Refining a minibinder against Enterococcus NrdI

The surface covered by the binder was made mostly of loops, with hydrophobic and aromatic side chains lying among acidic, basic and polar ones. It belonged to NrdI from Enterococcus, a flavoprotein involved in the assembly of class Ib ribonucleoside-diphosphate reductase. Every structure and outcome described here came from computation, and none from experiment.

Target sequence: MNILYITISGNTRSFVTRMQAFAAEKHTENPKFPIIQLKEIHDNSLNEVETEPFFVVVPTYLEGGNGVDNGDQEILTEALREYIAFSDNASYCLGIIGSGNKNFGHQYCLTAKQYAEQFQVPFLADFELRGNQGEIQSIYENLVQRWEQHTNK

Starting binder sequence: GLRRLPRKLYKQLLRETLIEVDRLLFEEGVKITKQVIRDAATAVFRQHGVNPDKIVQPKAVLRVTPRQYL

Here is the predicted structure of the unmutated complex.
């Protein structure tokens, strides 16, 4: 399974690398459990053409607020959105995983939900900050289910 | 008077502030407060030759950052 992600302060990288390790352990126990291949996107990444299905993990950073809330404008993660929008890459996206903090309230994982709407793909899962082991396991299982549905078309 | 930083520089300083706050939380176990975030932002901005008291964006940095940790 291929995962594209952006990390700003390391939280997203921590989550996806730990989930990759969990996937490798599951694969060793039973080869039917897929491994995870990671691609980190950052501001200096060249937009490349994707030719295989992928999932997206995106953290939530918002601007444009008036002091009552953070606003609804994506900030810091735009390179990932631009990468997905490049060429036909969005047609290979199977869904979006979002991260944030529940203190966002109604804005929790807003960036991921905006990506899901823009690219017309499911918002599949969420986790807080770096994610705990339960989130890693449950999100991996959700991704495997989505991956099998796509592969068994 | 106050001025607005170029967007690219502002985003760079914001990213570096978030990295420092995250380091304080996860590597040093510091309880993250608004003052901790403000001090981290001040240090990062001054490291780049920017006086945070001379720009309009330091309050916006605090708003973006606190939702992640508070």
């Amino acid at each position: 399974m291929n995962i594209l992600y952006i990390t700003i302060s390391g939280n997203t990288r921590s989550f996806v690398t730990r989930m990759q390790a969990f996937a490798a352990e599951k694969h060793t126990e039973n080869p039917k459990f897929p491994i995870i291949q990671l691609k980190e996107i950052h501001d200096n990444s060249l937009n490349e053409v994707e030719t295989e299905p992928f999932f997206v993990v995106v953290p939530t950073y918002l601007e444009g607020g008036n002091g009552v809330d953070n606003g609804d404008q994506e900030i810091l993660t735009e390179a990932l959105r631009e990468y997905i929008a490049f060429s036909d890459n969005a047609s290979y996206c199977l869904g979006i995983i979002g991260s944030g903090n529940k203190n966002f309230g109604h804005q929790y994982c807003l960036t991921a939900k905006q990506y899901a709407e823009q690219f017309q793909v499911p918002f599949l899962a969420d986790f807080e900050l770096r994610g705990n082991q339960g989130e890693i396991q449950s999100i991996y299982e959700n991704l495997v289910q989505r991956w099998e549905q796509h592969t068994n078309k | 008077g106050l001025r607005r930083l170029p967007r690219k520089l502002y985003k760079q300083l914001l990213r570096e502030t978030l990295i420092e706050v995250d380091r304080l939380l996860f590597e040093e176990g510091v309880k993250i407060t608004k003052q901790v975030i403000r001090d981290a932002a001040t240090a990062v901005f001054r490291q780049h030759g920017v006086n945070p008291d001379k720009i309009v964006q330091p309050k916006a940095v605090l708003r973006v950052t606190p939702r992640q940790y508070l």

The 70-residue binder met the target mainly through its first and third helices. Each variant was built on the working design, meaning the best design so far, and compared with it.

The first variant, F26->G, was predicted to bind more weakly than the working design. In the binder's first helix, F26 had packed against target L129 and R130, and with glycine there the binder could not be placed reliably. Glycine removes the ring and also favors helices poorly, so either effect could have contributed. F26 stayed.

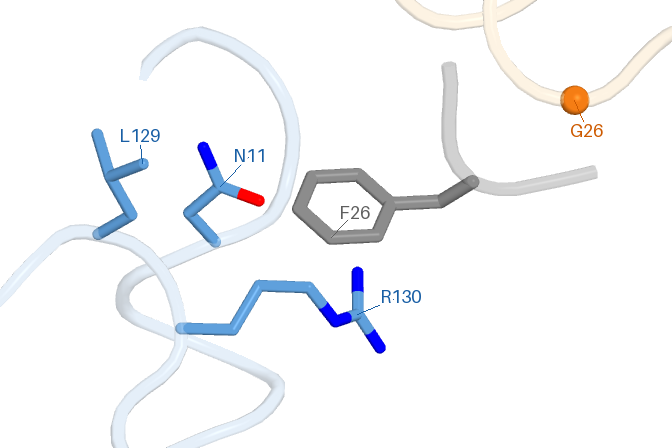
F26->G beside target N11, L129 and R130, with the old side chain in gray, the new one in orange and target residues in blue. Here and below, any dashes link polar atoms that lie close in one sampled model; only those that persist from model to model count as bonds in the text.

Incorporating R7->V reduced predicted affinity. Near the start of the first helix, R7 had formed salt bridges with target E63 and E78, whereas valine made no lasting contact. This acidic patch seemed to call for a long, positively charged side chain, and the arginine was kept.

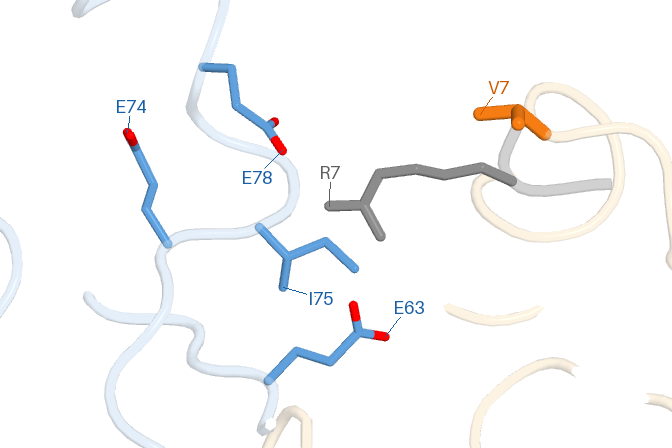
R7->V near target E63, E74, I75 and E78.

K11->P/Q68->F rendered the binder far less potent in the prediction. K11, in the first helix, had lain against target I75 and L76 while pairing with E78. Q68, in the third, had hydrogen-bonded to the backbone of target T60 and packed on Y61. The variant had no dependable pose. Proline can break a helix and phenylalanine cannot make that hydrogen bond, but the blame could not be divided between them. Both mutations were dropped.

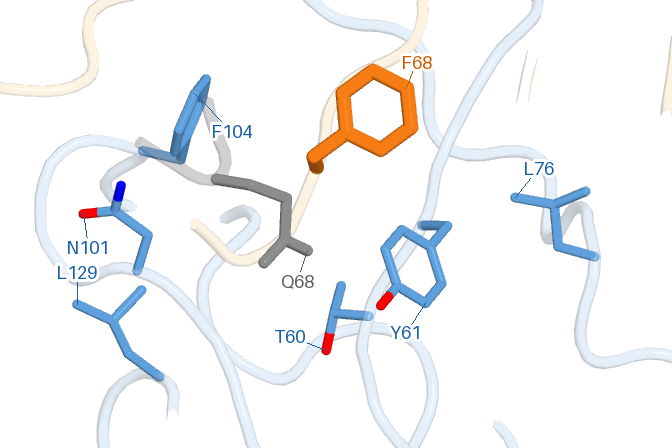
Q68->F among target T60, Y61, L76, N101, F104 and L129.

With K11->R, predicted binding stayed about level. Arginine preserved the packing on target I75 and L76 and the salt bridge with E78, and also reached D43. Both residues offer a positive tip on a long, partly nonpolar stem, which probably made them interchangeable here. The added salt bridge brought no clear benefit, so K11 remained.

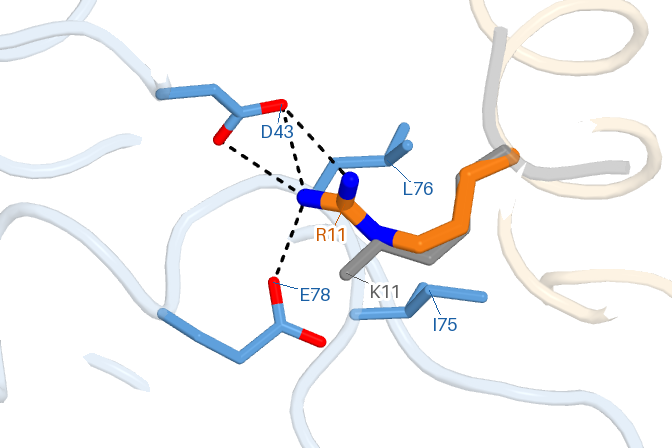
K11->R beside target D43, I75, L76 and E78.

Q68->H was computed to be roughly equivalent to the working design. Histidine gave up the hydrogen bond to the target's T60 backbone, but still packed on Y61 and now touched L129. The new packing may have offset the lost bond. The mutation was not carried forward.

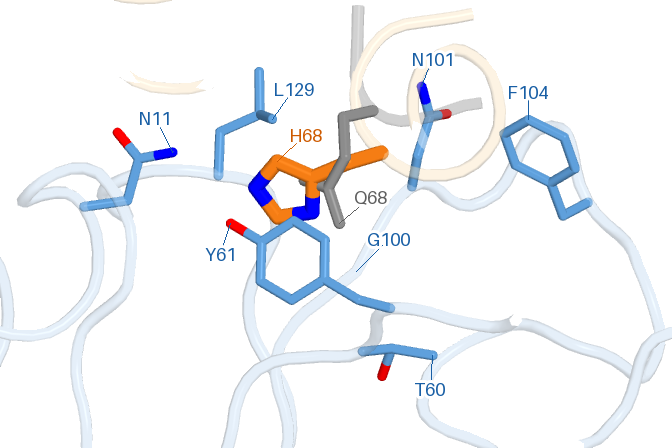
Q68->H with target residues including T60, Y61, F104 and L129.

Introducing R63->T left predicted affinity essentially unaltered. In the third helix, R63 had only grazed the target loop at G65, N66, G67 and N70, and threonine made no persistent contact. The binder shifted, so that its D22 gained a hydrogen bond to target S9 and lost a salt bridge with R130, while its L70 lost a backbone hydrogen bond to target N103. These changes apparently balanced out, and R63 was retained.

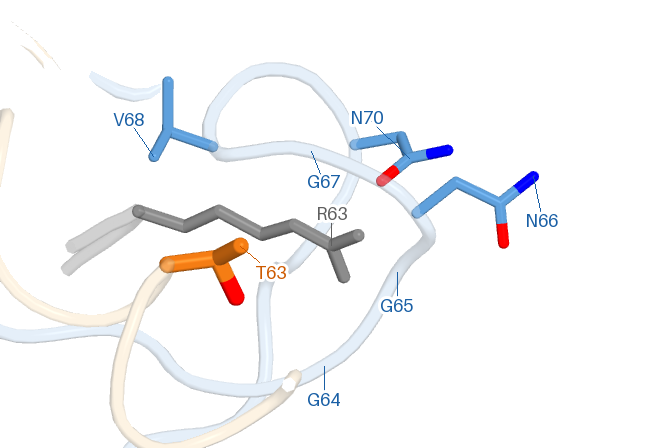
R63->T near target G64, G65, N66, G67, V68 and N70.

D22->N made the binder more potent in the prediction. In the first helix, D22 had packed on target S9, hydrogen-bonded to N11 and paired with R130. Asparagine gave up the salt bridge, kept the other interactions and added a hydrogen bond to the S9 backbone. Elsewhere, binder Q68 gained packing on target F104. An amide is about the size of a carboxylate but can donate hydrogen bonds as well as accept them, which may have suited this loop better than a charge did. This variant became the working design.

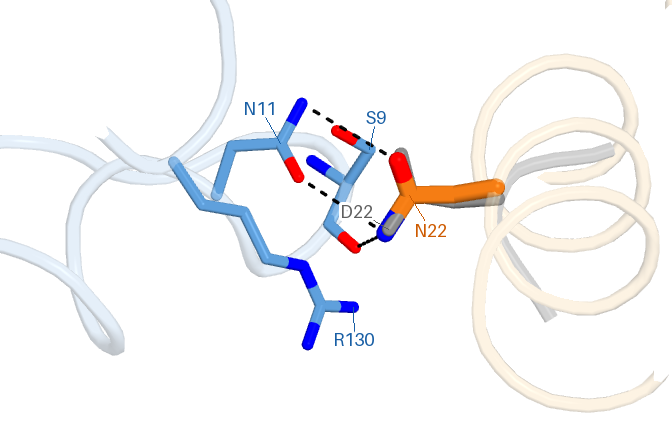
D22->N beside target S9, N11 and R130.

For L18->K, predicted binding moved sharply downward. L18, in the middle of the first helix, had rested against target Y61, and the lysine variant yielded no trustworthy complex. A likely reason was the cost of putting a charged group into a nonpolar contact with no partner to offset it. Leucine was kept.

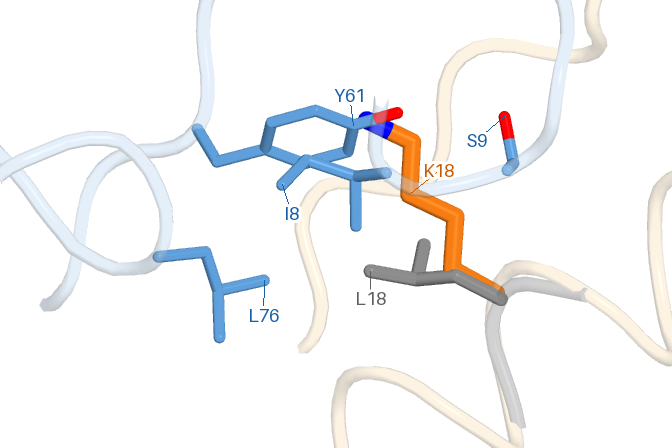
L18->K laid onto the earlier design's pose, near target I8, S9, Y61 and L76.

N22->E came out far weaker than the working design in the calculation. Where asparagine had hydrogen-bonded to target N11 and the S9 backbone, glutamate left the binder without a reliable placement. Negative charge alone was an unlikely explanation, since aspartate had been accommodated here. The extra methylene probably made the side chain too long for the site, and the mutation was discarded.

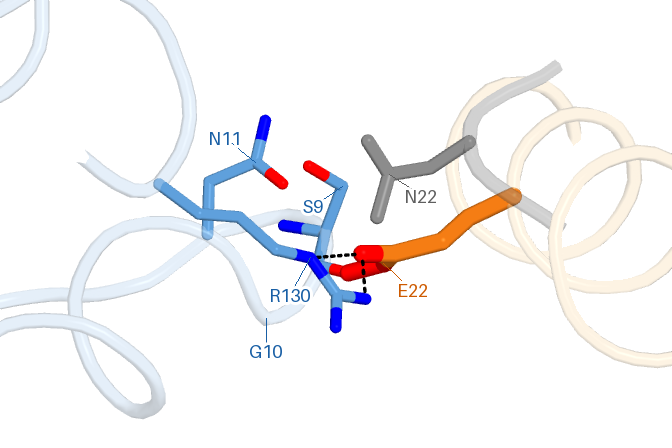
N22->E beside target S9, G10, N11 and R130.

Incorporating N22->S lowered predicted affinity. Serine hydrogen-bonded to target R130 in place of the contacts with S9 and N11, and binder V64 lost its packing on target Y61. Serine appeared too short to span the site as asparagine did, suggesting that reach mattered as well as polarity. N22 stayed.

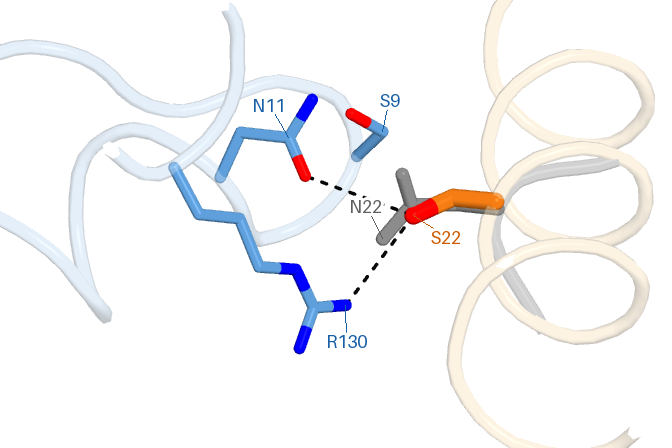
N22->S beside target S9, N11 and R130.

F26->R left the binder much less potent in the model. Arginine still packed on target R130, but it lost L129 and brought like charges close together. Binder N22 also lost its hydrogen bond to target N11, and binder Q68 lost both its packing on F104 and a backbone hydrogen bond to N101. Repulsion plausibly unsettled this part of the interface. Taken with the glycine variant, this pointed to a need for uncharged bulk, and F26 was retained.

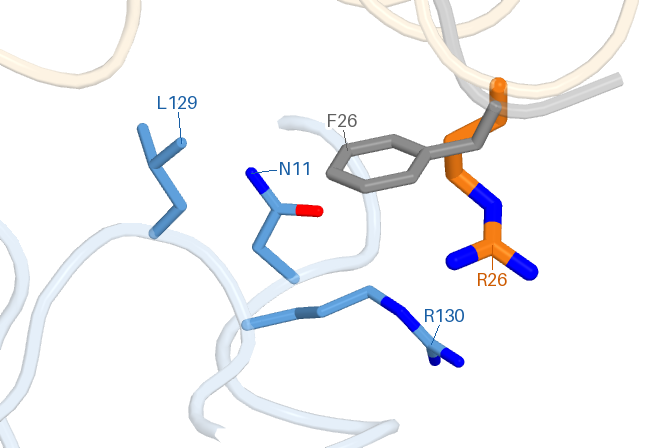
F26->R beside target N11, L129 and R130.

With V50->L/P58->F, the predicted direction of binding was upward. Binder position 50 lay in a loop and position 58 in the third helix, and neither held a steady contact with the target before or after. Binder Y10 gained packing on target I75, while binder Q68 lost its contacts with N101 and F104. These contacts did not readily explain the gain. An effect on the binder's own fold was possible, but neither mutation could be credited alone. Both entered the working design.

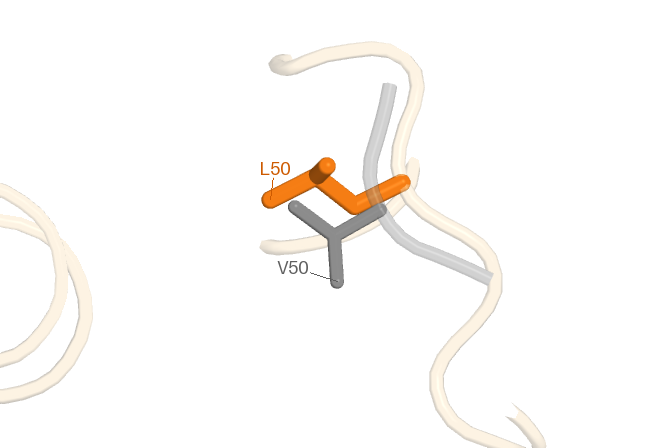
V50->L, with no target residue close enough to be drawn.

L18->W was predicted to be weaker than the working design. Tryptophan still packed on target Y61, but binder Y10 lost its contact with target I75, and binder R67 lost a backbone hydrogen bond to N101. The larger ring may have nudged the binder out of register. After lysine and tryptophan, the position appeared to prefer a hydrophobic residue of moderate size, and L18 remained.

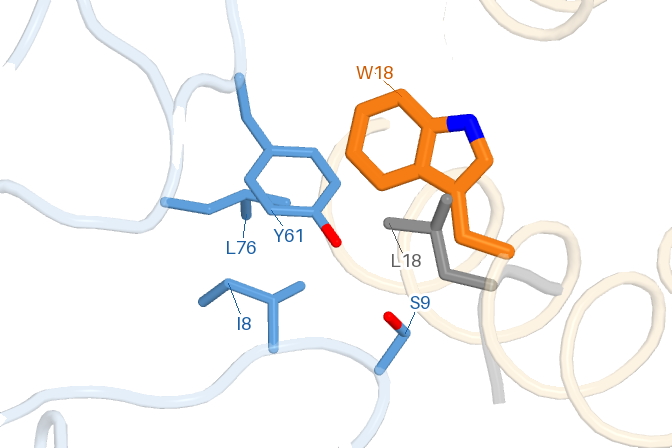
L18->W near target I8, S9, Y61 and L76.

Introducing R46->K did not appreciably alter predicted affinity. This position in the binder's second helix made no sustained target contact with either residue. Little change was to be expected from exchanging one positive side chain for another away from the interface, and the mutation was not adopted.

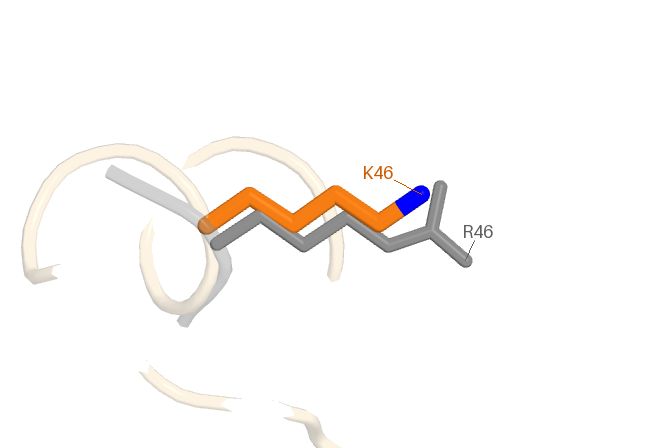
R46->K, with no target residue close enough to be drawn.

V64->I rendered the binder more potent, as modelled. In the third helix, valine had packed on target Y61, whereas isoleucine packed on E63. Binder Q68 also regained its backbone hydrogen bond to target N101. Isoleucine keeps the branched shape of valine and adds a carbon, which may have seated the helix better against this loop. The mutation joined the working design.

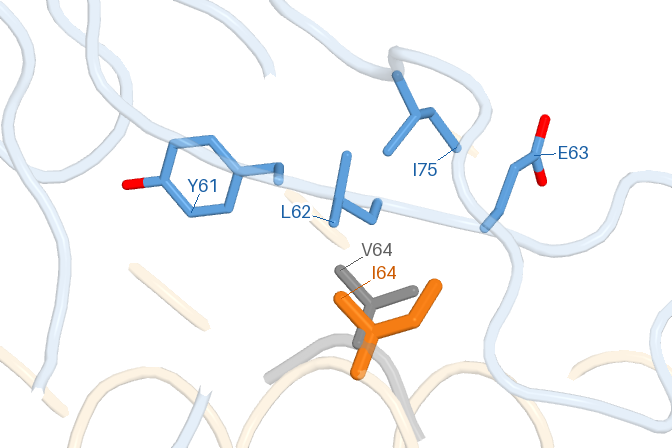
V64->I near target Y61, L62, E63 and I75.

For N22->I/R67->I, predicted binding went steeply downward. N22 had supplied hydrogen bonds to target S9 and N11. R67, in the third helix, had packed on target N70 and F104, hydrogen-bonded to Q107 and made a backbone hydrogen bond with N101. No credible pose emerged for the variant. Isoleucine side chains can make no hydrogen bonds, so either mutation could have been damaging, and their effects were not separated. Neither was kept.

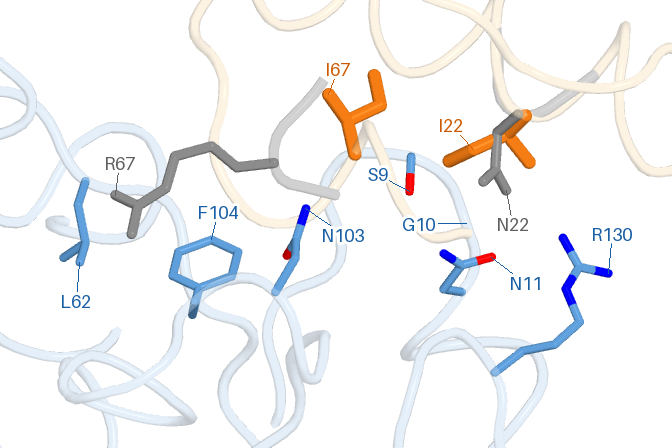
N22->I/R67->I laid onto the earlier design's pose, with target residues including S9, N11, N103, F104 and R130.

P66->G was about equivalent to the working design in predicted binding. Neither residue at this third-helix position stayed in contact with the target, although binder L70 gained a backbone hydrogen bond to target N101. Exchanging a rigid residue for a flexible one gave no clear advantage, and P66 stayed.

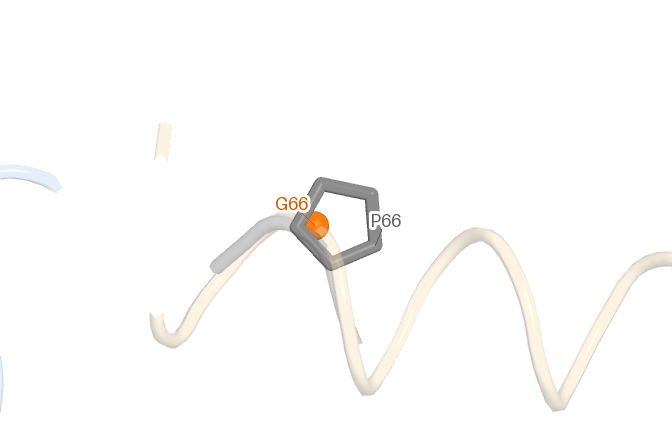
P66->G, with no target residue close enough to be drawn.

The best design overall therefore carried D22->N/V50->L/P58->F/V64->I. It was predicted to bind far better than the starting design, with a well-defined modelled interface.

Final binder sequence: GLRRLPRKLYKQLLRETLIEVNRLLFEEGVKITKQVIRDAATAVFRQHGLNPDKIVQFKAVLRITPRQYL

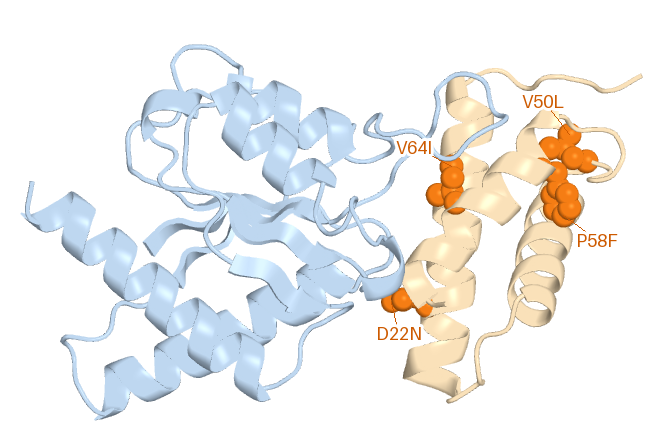
The whole final complex, with the target in pale blue, the binder in pale orange and side chains that differ from the start as orange spheres.

Along the binder's first helix, the predictions favored long, positive side chains facing the target's acidic residues: R7 toward E63 and E78, and lysine or arginine at position 11 toward E78. They favored a medium-sized hydrophobe at position 18 against target Y61, asparagine at 22 for hydrogen bonds to S9 and N11, and phenylalanine at 26 against L129 and R130. Binder Y10, L14 and R15 completed this face by contacting target I75, L76, I8 and D43, though they were never varied.

In the third helix, the predictions favored isoleucine over valine at position 64 and accepted glutamine or histidine at 68 against target Y61. Binder R67, Y69 and the terminal L70 added contacts around target N101, N103, F104 and L129, but were not tested individually. Away from the interface, L50 and F58 were favored as a pair, while the mutations at 46, 63 and 66 made little difference. The predictions argued against valine at 7, charge or excess bulk at 18, a longer or shorter polar residue at 22, and glycine or positive charge at 26, as well as the combinations K11->P/Q68->F and N22->I/R67->I.